Mutating a minibinder against a PRC-barrel domain-containing protein

The target is a PRC-barrel domain-containing protein.

Target sequence: MLIPGSELINTPVMSLQTGAELATTHTAVINPHKLTVEAYVLSGPTLDSEVSLLRTLDIREIGAIGMIIDSSDEFITPGDVIKLDDIYALHFTLENKLVLNEKRHKVGKVIDYTVDVDNFSIEQLNVRRPLLKSFNDDELIIHRSQIIEITDDAIVIKEMEVTPMPTLSQKSFANPFRGTTPQAEGIDVSQDE

Starting binder: MSKRERRRRRRERRERLGRINVEELLEIYRELRRERPGADLRELWKEAFAIYRQRLEERERRQ

Structure prediction before any mutation:
């Protein structure tokens, strides 16, 4: 099931042990190398640590009530899991990330994404086009398979332009003289013999 | 408390919680939502949890 990433923020975290709300999600910890959500930074009045994290692998279910976990014992802090610490330290964000095509032309900026809640893979990016006199839709959906590269500064996607205008224009301009006279005559003088 | 001792306690707690059927709890919750579509979701969740725990206690008594 795909859920907008923005809907997974400010989401209650519910305990199976007590039925109580333990915390809410605040910030997604995104691994840009796998394009997955590894954890959520939590907020809540009963959290004792400066930073509390919930790993996505510890989430039992997601439903209308929120995220369901066993208990607050599942919460961790930086230092508890070395691999997560490396990803957390990146402070990678998708919101407002610049999106470029292969030719390095601006496609737009990320405004949201979708998460497959079975594995927390980020499957799609929602991208808003720049307001540069274009009357196209203000939102594009980019599937993860279109992504070539992710850096701190930008996301590069596969070329989506259908037809290069210069190629079509060159055919119009080039053919009137070559296709009719020079090629047929072989103005290459060697063929007049 | 050491990290090893915390992990062991987490495993033991998961084993106890393994008797909780999340699917049954969610179905009770969905049924309450259908019966009272405008009700506060947190109150319905609390009610669903209470119903589920009562059913679990009844099943344990029949053993």
């Amino acid at each position: 099931m795909l859920i907008p990433g923005s809907e997974l923020i400010n989401t209650p975290v519910m305990s199976l042990q007590t039925g109580a709300e333990l915390a809410t999600t605040h910030t997604a910890v995104i691994n840009p190398h796998k394009l997955t959500v590894e954890a959520y930074v939590l907020s809540g009045p009963t959290l004792d640590s400066e930073v509390s994290l919930l790993r996505t692998l510890d989430i039992r279910e997601i439903g209308a009530i929120g995220m369901i976990i066993d208990s607050s014992d599942e919460f961790i802090t930086p230092g508890d899991v070395i691999k997560l610490d490396d990803i957390y330290a990146l402070h990678f964000t998708l919101e407002n990330k610049l999106v470029l095509n292969e030719k390095r032309h601006k496609v737009g900026k990320v405004i949201d994404y979708t998460v497959d809640v079975d594995n927390f893979s980020i499957e799609q990016l929602n991208v808003r086009r720049p307001l540069l006199k274009s009357f196209n839709d203000d939102e594009l959906i980019i599937h993860r398979s279109q992504i070539i590269e992710i850096t701190d500064d930008a996301i590069v996607i596969k070329e989506m332009e259908v037809t290069p205008m210069p190629t079509l224009s060159q055919k119009s301009f080039a053919n009137p003289f070559r296709g009719t006279t020079p090629q047929a005559e072989g103005i290459d003088v060697s063929q007049d013999e | 408390m050491s990290k090893r001792e915390r992990r062991r306690r987490r495993r033991e707690r998961r084993e106890r919680l393994g008797r909780i059927n999340v699917e049954e709890l969610l179905e009770i919750y969905r049924e309450l939502r259908r019966e009272r579509p405008g009700a506060d979701l947190r109150e319905l969740w609390k009610e669903a949890f209470a119903i589920y725990r009562q059913r679990l206690e009844e099943r344990e008594r029949r053993q």

All structures here are computed, and every verdict on binding is a prediction from a modeled interface, not a measurement.

What does L25F/L41F do to the binder? These leucines, in helices 2 and 3, have no assignable contacts because the starting design, our first template, has no reliable pose.

Prediction: The expected effect is negative. The variant also lacks a reliable pose, so contacts offer no explanation.

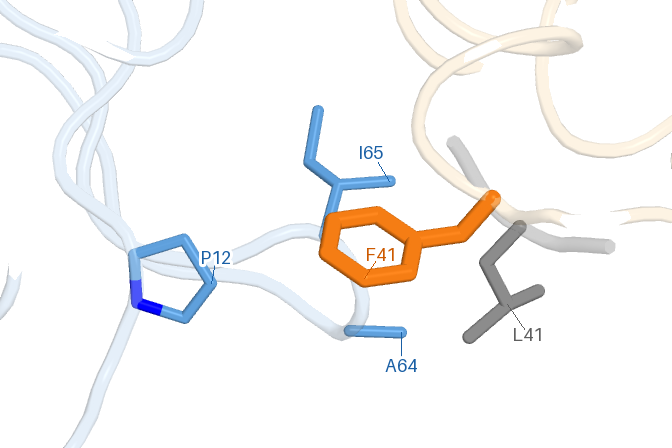
Binder mutation L41F with target P12, A64 and I65, showing the old side chain in gray, the new one in orange and target residues in blue. These views use one predicted model apiece and draw its polar contacts as dashes; a bond that most other predictions lack is treated as absent in the text.

How about R13S/F49I, in helices 1 and 3 of the same unplaced template?

Prediction: Expected affinity stays about level. S13 grazes target Q17, S71 and D73, and I49 rests on target G19, but the template stands.

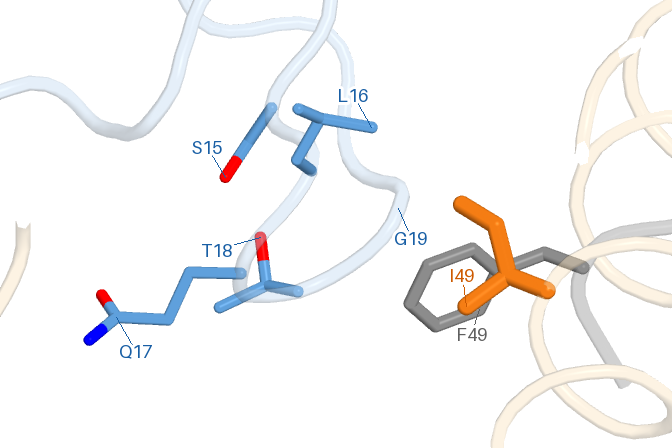
Binder mutation F49I with target S15, L16, Q17, T18 and G19.

What happens with L25Y alone, where the leucine's partners are still unknown?

Prediction: It is expected to reduce affinity. Again no dependable pose emerges to show why.

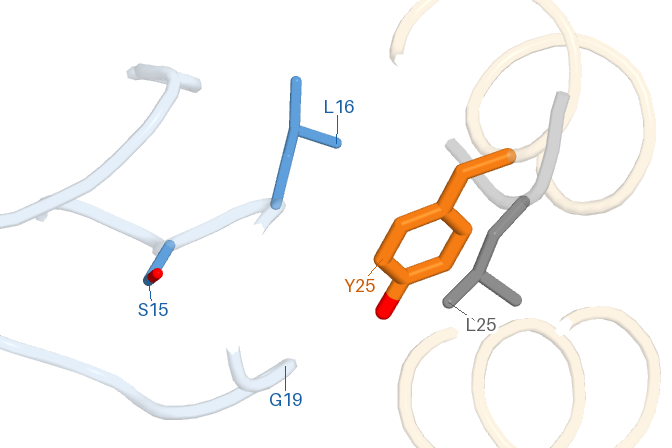
L25Y with target S15, L16 and G19, the old binder overlaid on the new pose.

What about I20M, at a loop residue with no established contacts?

Prediction: The predicted effect is positive, and this becomes the template. M20 lies against target L16, which its flexible, unbranched side chain may reach more easily.

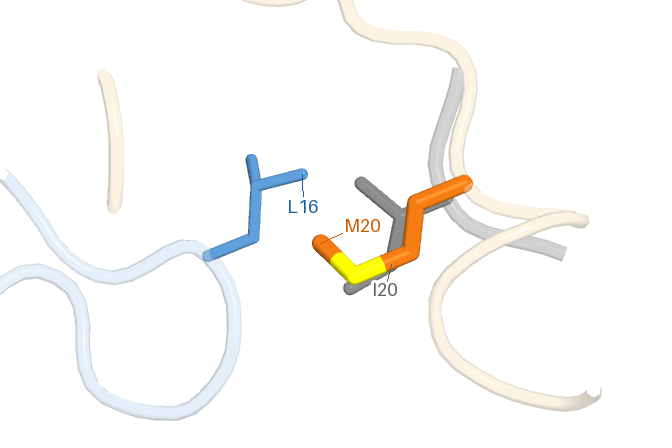
Binder mutation I20M with target L16.

How does R13M fare? The binder's arginine leans on target Q17 and forms a salt bridge with target D73.

Prediction: Little change is expected, and the template stays. M13 only brushes target Q17, D70 and S71, while binder L17 and V22 lose their packing on target L16. The salt bridge appears dispensable.

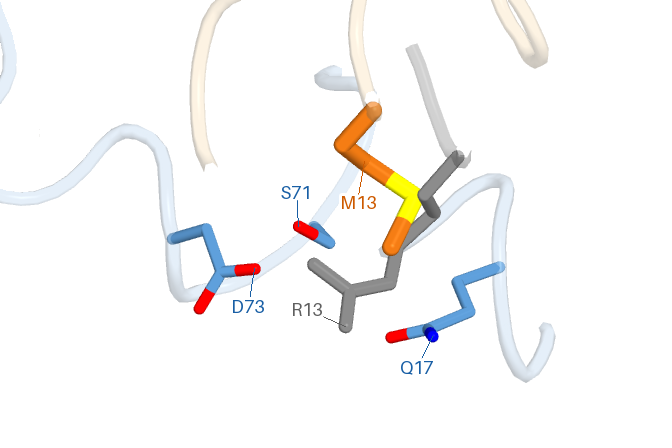
Binder mutation R13M with target Q17, S71 and D73.

What comes of Y29M, in helix 2, where the tyrosine sits against target I65?

Prediction: A large predicted gain makes this the new template. M29 touches I65 only lightly, while binder R33 now meets target A64. Removing the bulky ring may let the helix settle more comfortably.

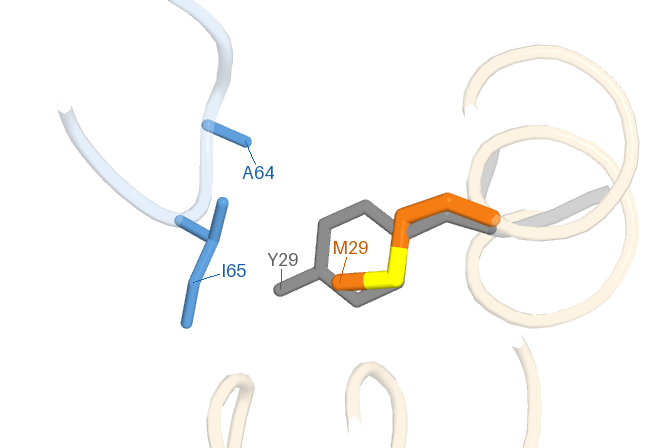
Binder mutation Y29M with target A64 and I65.

And R42Q/F49D, both in helix 3? R42 forms a salt bridge with target E21, and F49 covers target L16, T18 and G19.

Prediction: The pair is expected to reduce affinity sharply, and no reliable pose remains. Burying aspartate where a nonpolar ring sat is plausibly costly, though the lost salt bridge could contribute.

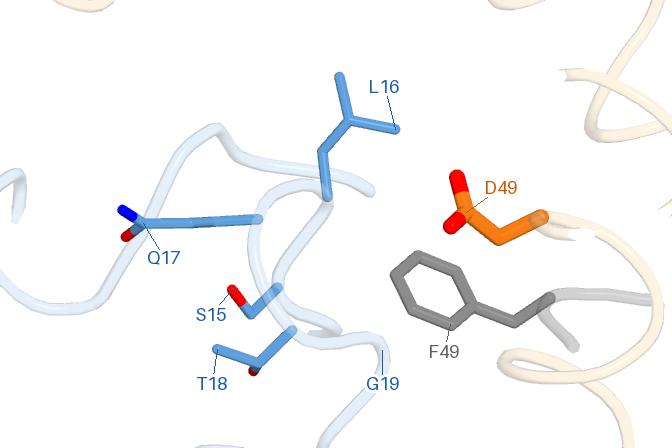
Binder mutation F49D with target S15, L16, Q17, T18 and G19.

What does R6N/V22F do? R6, in helix 1, pairs with target D80, and V22, in helix 2, nestles against target L16 and I68.

Prediction: The predicted effect is strongly negative, with no trustworthy pose. Phenylalanine may overcrowd the valine's site, but that cannot be separated from removing the charge pair.

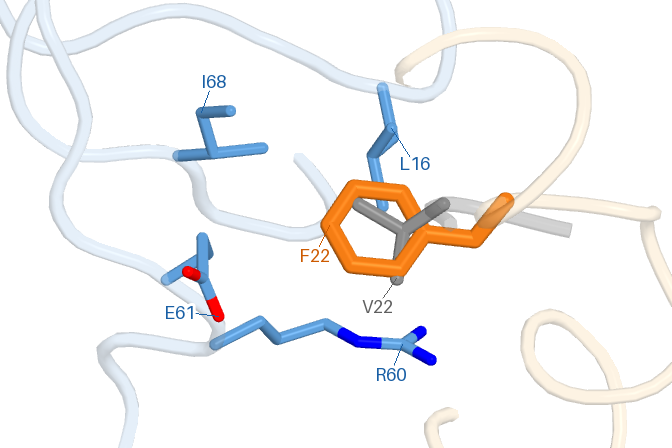
Binder mutation V22F with target L16, R60, E61 and I68.

How about L26V/W45Y? L26, in helix 2, contacts target E61 and I68. W45, in helix 3, lies across target M14, I65 and I68 and hydrogen-bonds to the target's backbone at G19.

Prediction: A large loss is predicted. The binder shifts, and V26 keeps only E61. Y45 retains the tryptophan's packing partners and adds G19, but its hydrogen bond moves to the target's S15 backbone. Binder F49 also picks up target Q17. Despite these contacts, the two smaller side chains probably fill the nonpolar surface less well.

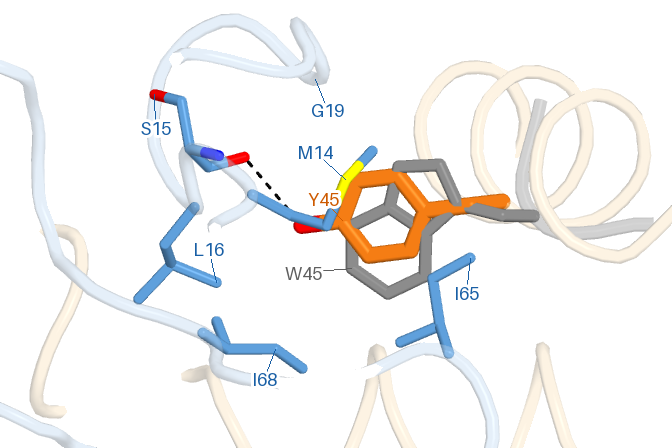
Binder mutation W45Y with target M14, S15, L16, G19, I65 and I68.

What follows from R13K/L25S? R13 has its salt bridge to target D73, while L25 just skims target L16.

Prediction: Expected affinity falls steeply, and the pose becomes uncertain. Since position 13 tolerated other changes, serine is the likelier cause, perhaps because L25 supports the binder's own fold.

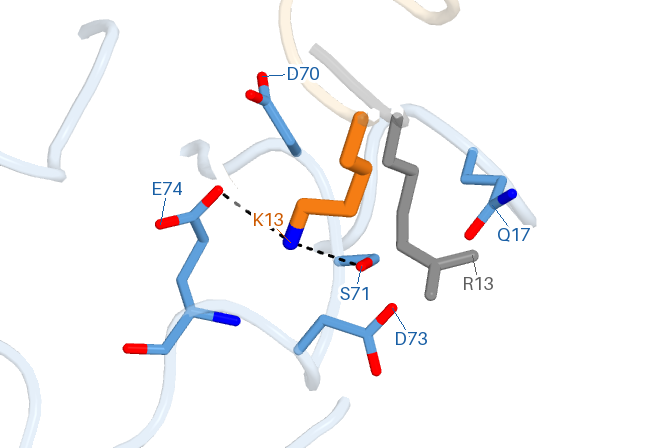
Binder mutation R13K with target Q17, D70, S71, D73 and E74.

What about L41I/R42D? L41 lightly touches target A64 and I65, and R42 pairs with target E21.

Prediction: The predicted loss is large, with no dependable pose. Aspartate would plausibly repel E21, although the isoleucine may share responsibility.

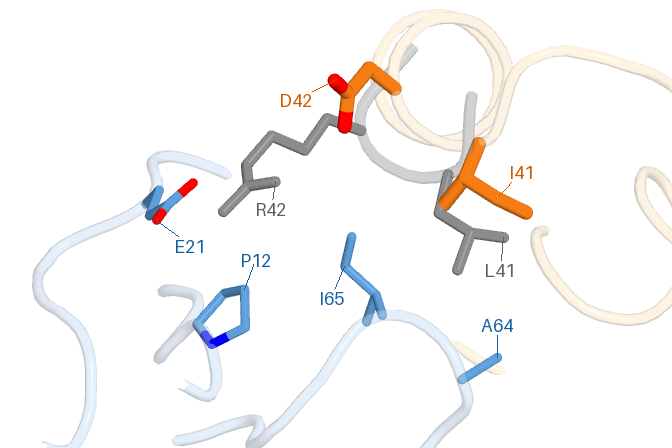
R42D/L41I with target P12, E21, A64 and I65, the variant overlaid on the earlier design's pose.

What does V22L do where the valine meets target L16 and I68?

Prediction: The expected effect is neutral, so the template is kept. In a shifted pose, L22 contacts target R60, E61 and I68, and binder Y52 reaches target L16. Binder L17, L26 and R33 lose their packing on target Q17, I68 and A64, respectively. The changes seem to cancel.

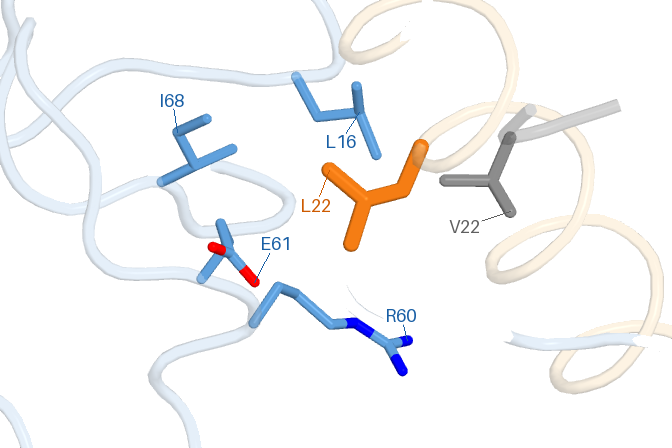
V22L with target L16, R60, E61 and I68, the old binder overlaid on the new pose.

How does L25F behave by itself, replacing a leucine that grazes target L16?

Prediction: It is expected to reduce affinity greatly. F25 makes no lasting target contact, and the binder moves, costing R13 its salt bridge and L17 its packing on target Q17 and D70. Leucine may be what positions the neighboring binder residues.

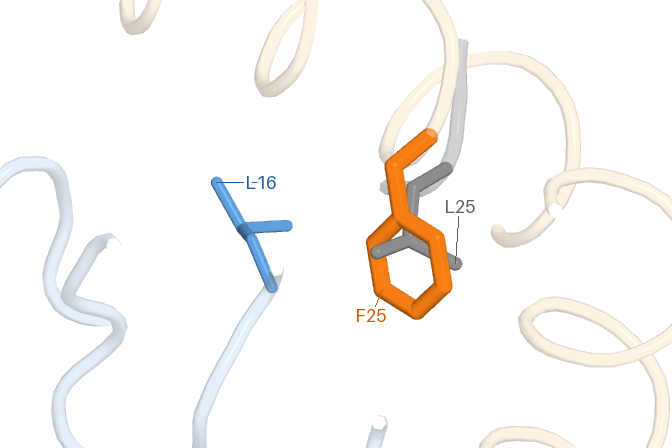
Binder mutation L25F with target L16.

What about G18A/K46R, in helices 1 and 3, where neither residue consistently touches the target?

Prediction: The pair is expected to enhance affinity and is carried forward. A18 brushes target R60, while R46 makes no steady contact. Alanine may stabilize the helix better than glycine, but neither mutation is tested alone.

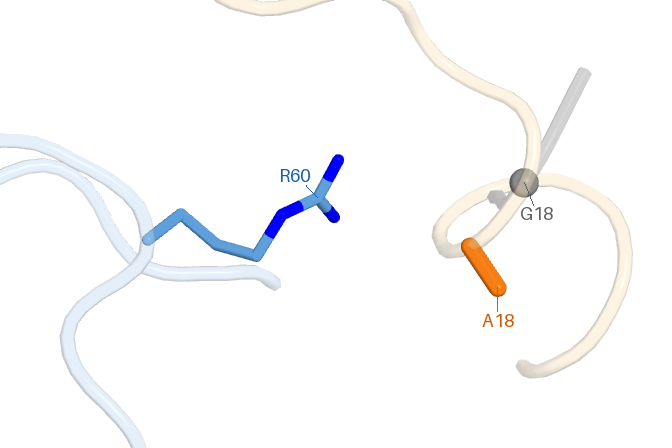
Binder mutation G18A with target R60.

What happens with R42F/L56F in helix 3? R42 holds the salt bridge to target E21, and L56 has no regular target partner.

Prediction: The predicted effect is positive, and both enter the template. F42 spreads over target P12, M14, E21 and I65, and binder W45 now packs against target G19. F56 has no steady contact. Added nonpolar burial at position 42 is the likely reason, though this round does not isolate it.

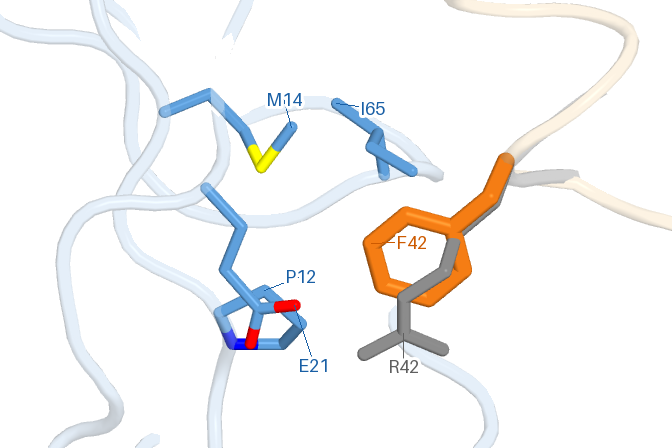
Binder mutation R42F with target P12, M14, E21 and I65.

How about R13S/L41V? In this template, R13 only grazes target Q17, and L41 grazes target A64 and I65.

Prediction: No real change is expected, and the template holds. S13 hydrogen-bonds to Q17, V41 sits more firmly on A64 and I65, and binder R33 meets A64. These extra contacts bring no evident net benefit.

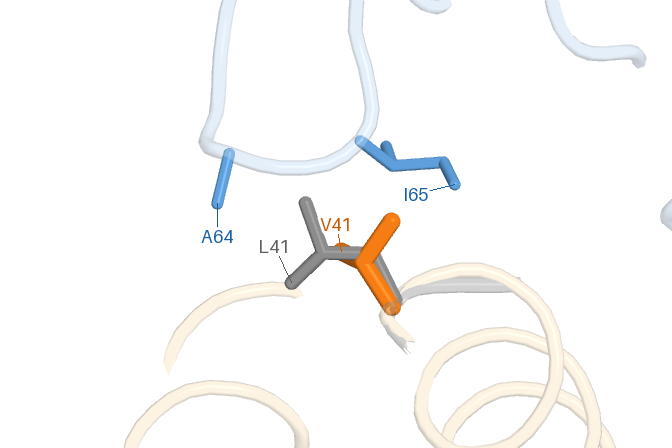
Binder mutation L41V with target A64 and I65.

What does L17I/L25K do? Binder L17, in helix 1, lies against target L16, Q17 and D70, and its backbone hydrogen-bonds to target R60. L25 skims target L16.

Prediction: A large loss is expected, and the binder has no reliable placement. Lysine may disrupt the leucine's supporting role at position 25, while isoleucine's branching could also fit poorly at 17.

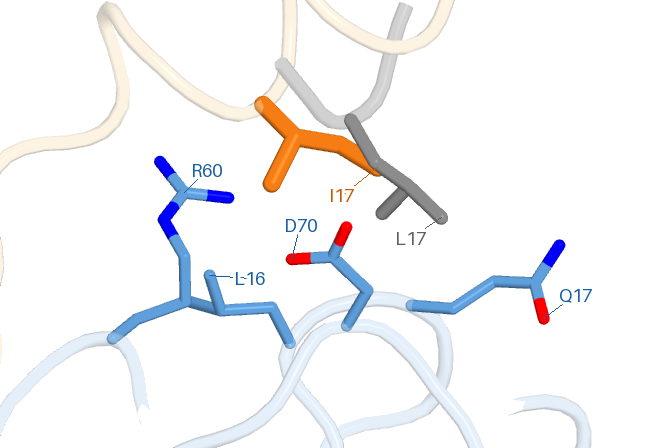
Binder mutation L17I with target L16, Q17, R60 and D70.

And L17E alone, at that same leucine beside target L16, Q17, R60 and D70?

Prediction: The predicted effect is negative. E17 keeps the backbone bond and its contacts with Q17 and D70, but gives up L16 and brings a negative charge near D70. Binder M29 and W45 also lose their packing on target I65 and G19, respectively. Repulsion and reduced nonpolar contact probably both matter.

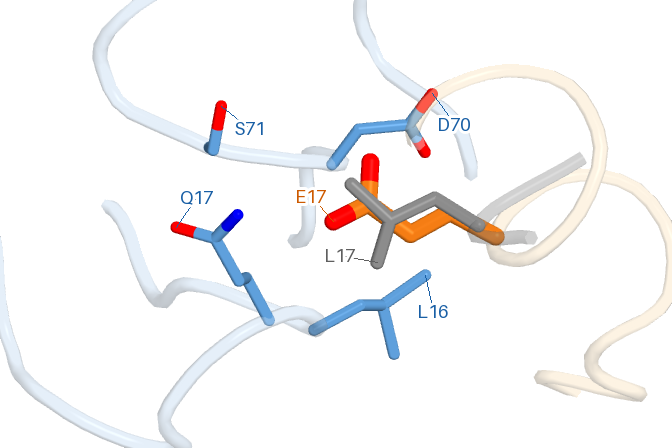
Binder mutation L17E with target L16, Q17, D70 and S71.

The best design overall carries G18A/I20M/Y29M/R42F/K46R/L56F. It has a confidently modeled interface and a large predicted gain over the start.

Final binder: MSKRERRRRRRERRERLARMNVEELLEIMRELRRERPGADLFELWREAFAIYRQRFEERERRQ

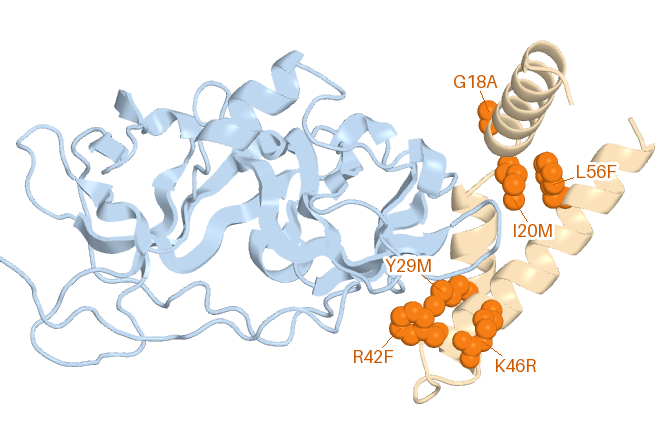
The whole final complex, with the target in pale blue, the binder in pale orange and side chains that differ from the start as orange spheres.

For this target, the predictions favor a largely nonpolar binder face. Around target L16, they favor leucine at binder position 17, methionine at 20 and valine or leucine at 22, with the backbones of 17 and 20 hydrogen-bonding to target R60. Binder L26 rests on target E61 and G63, and methionine is preferred to tyrosine at 29, beside target I65.

Helix 3 supplies the favored aromatic rings. Binder F42 covers target P12, M14, E21 and I65. W45 spans target M14, G19, I65 and I68 and bonds to the G19 backbone, while F49 covers target L16, T18 and G19. Binder position 13 is comparatively forgiving.

The predictions argue for keeping binder L25 despite its slight contact, since every variant replacing it fares worse, and against glutamate at 17, near target D70. On the weaker evidence of paired mutations, they also discourage aspartate at 42 or 49, phenylalanine at 22, and shrinking 26 and 45 together.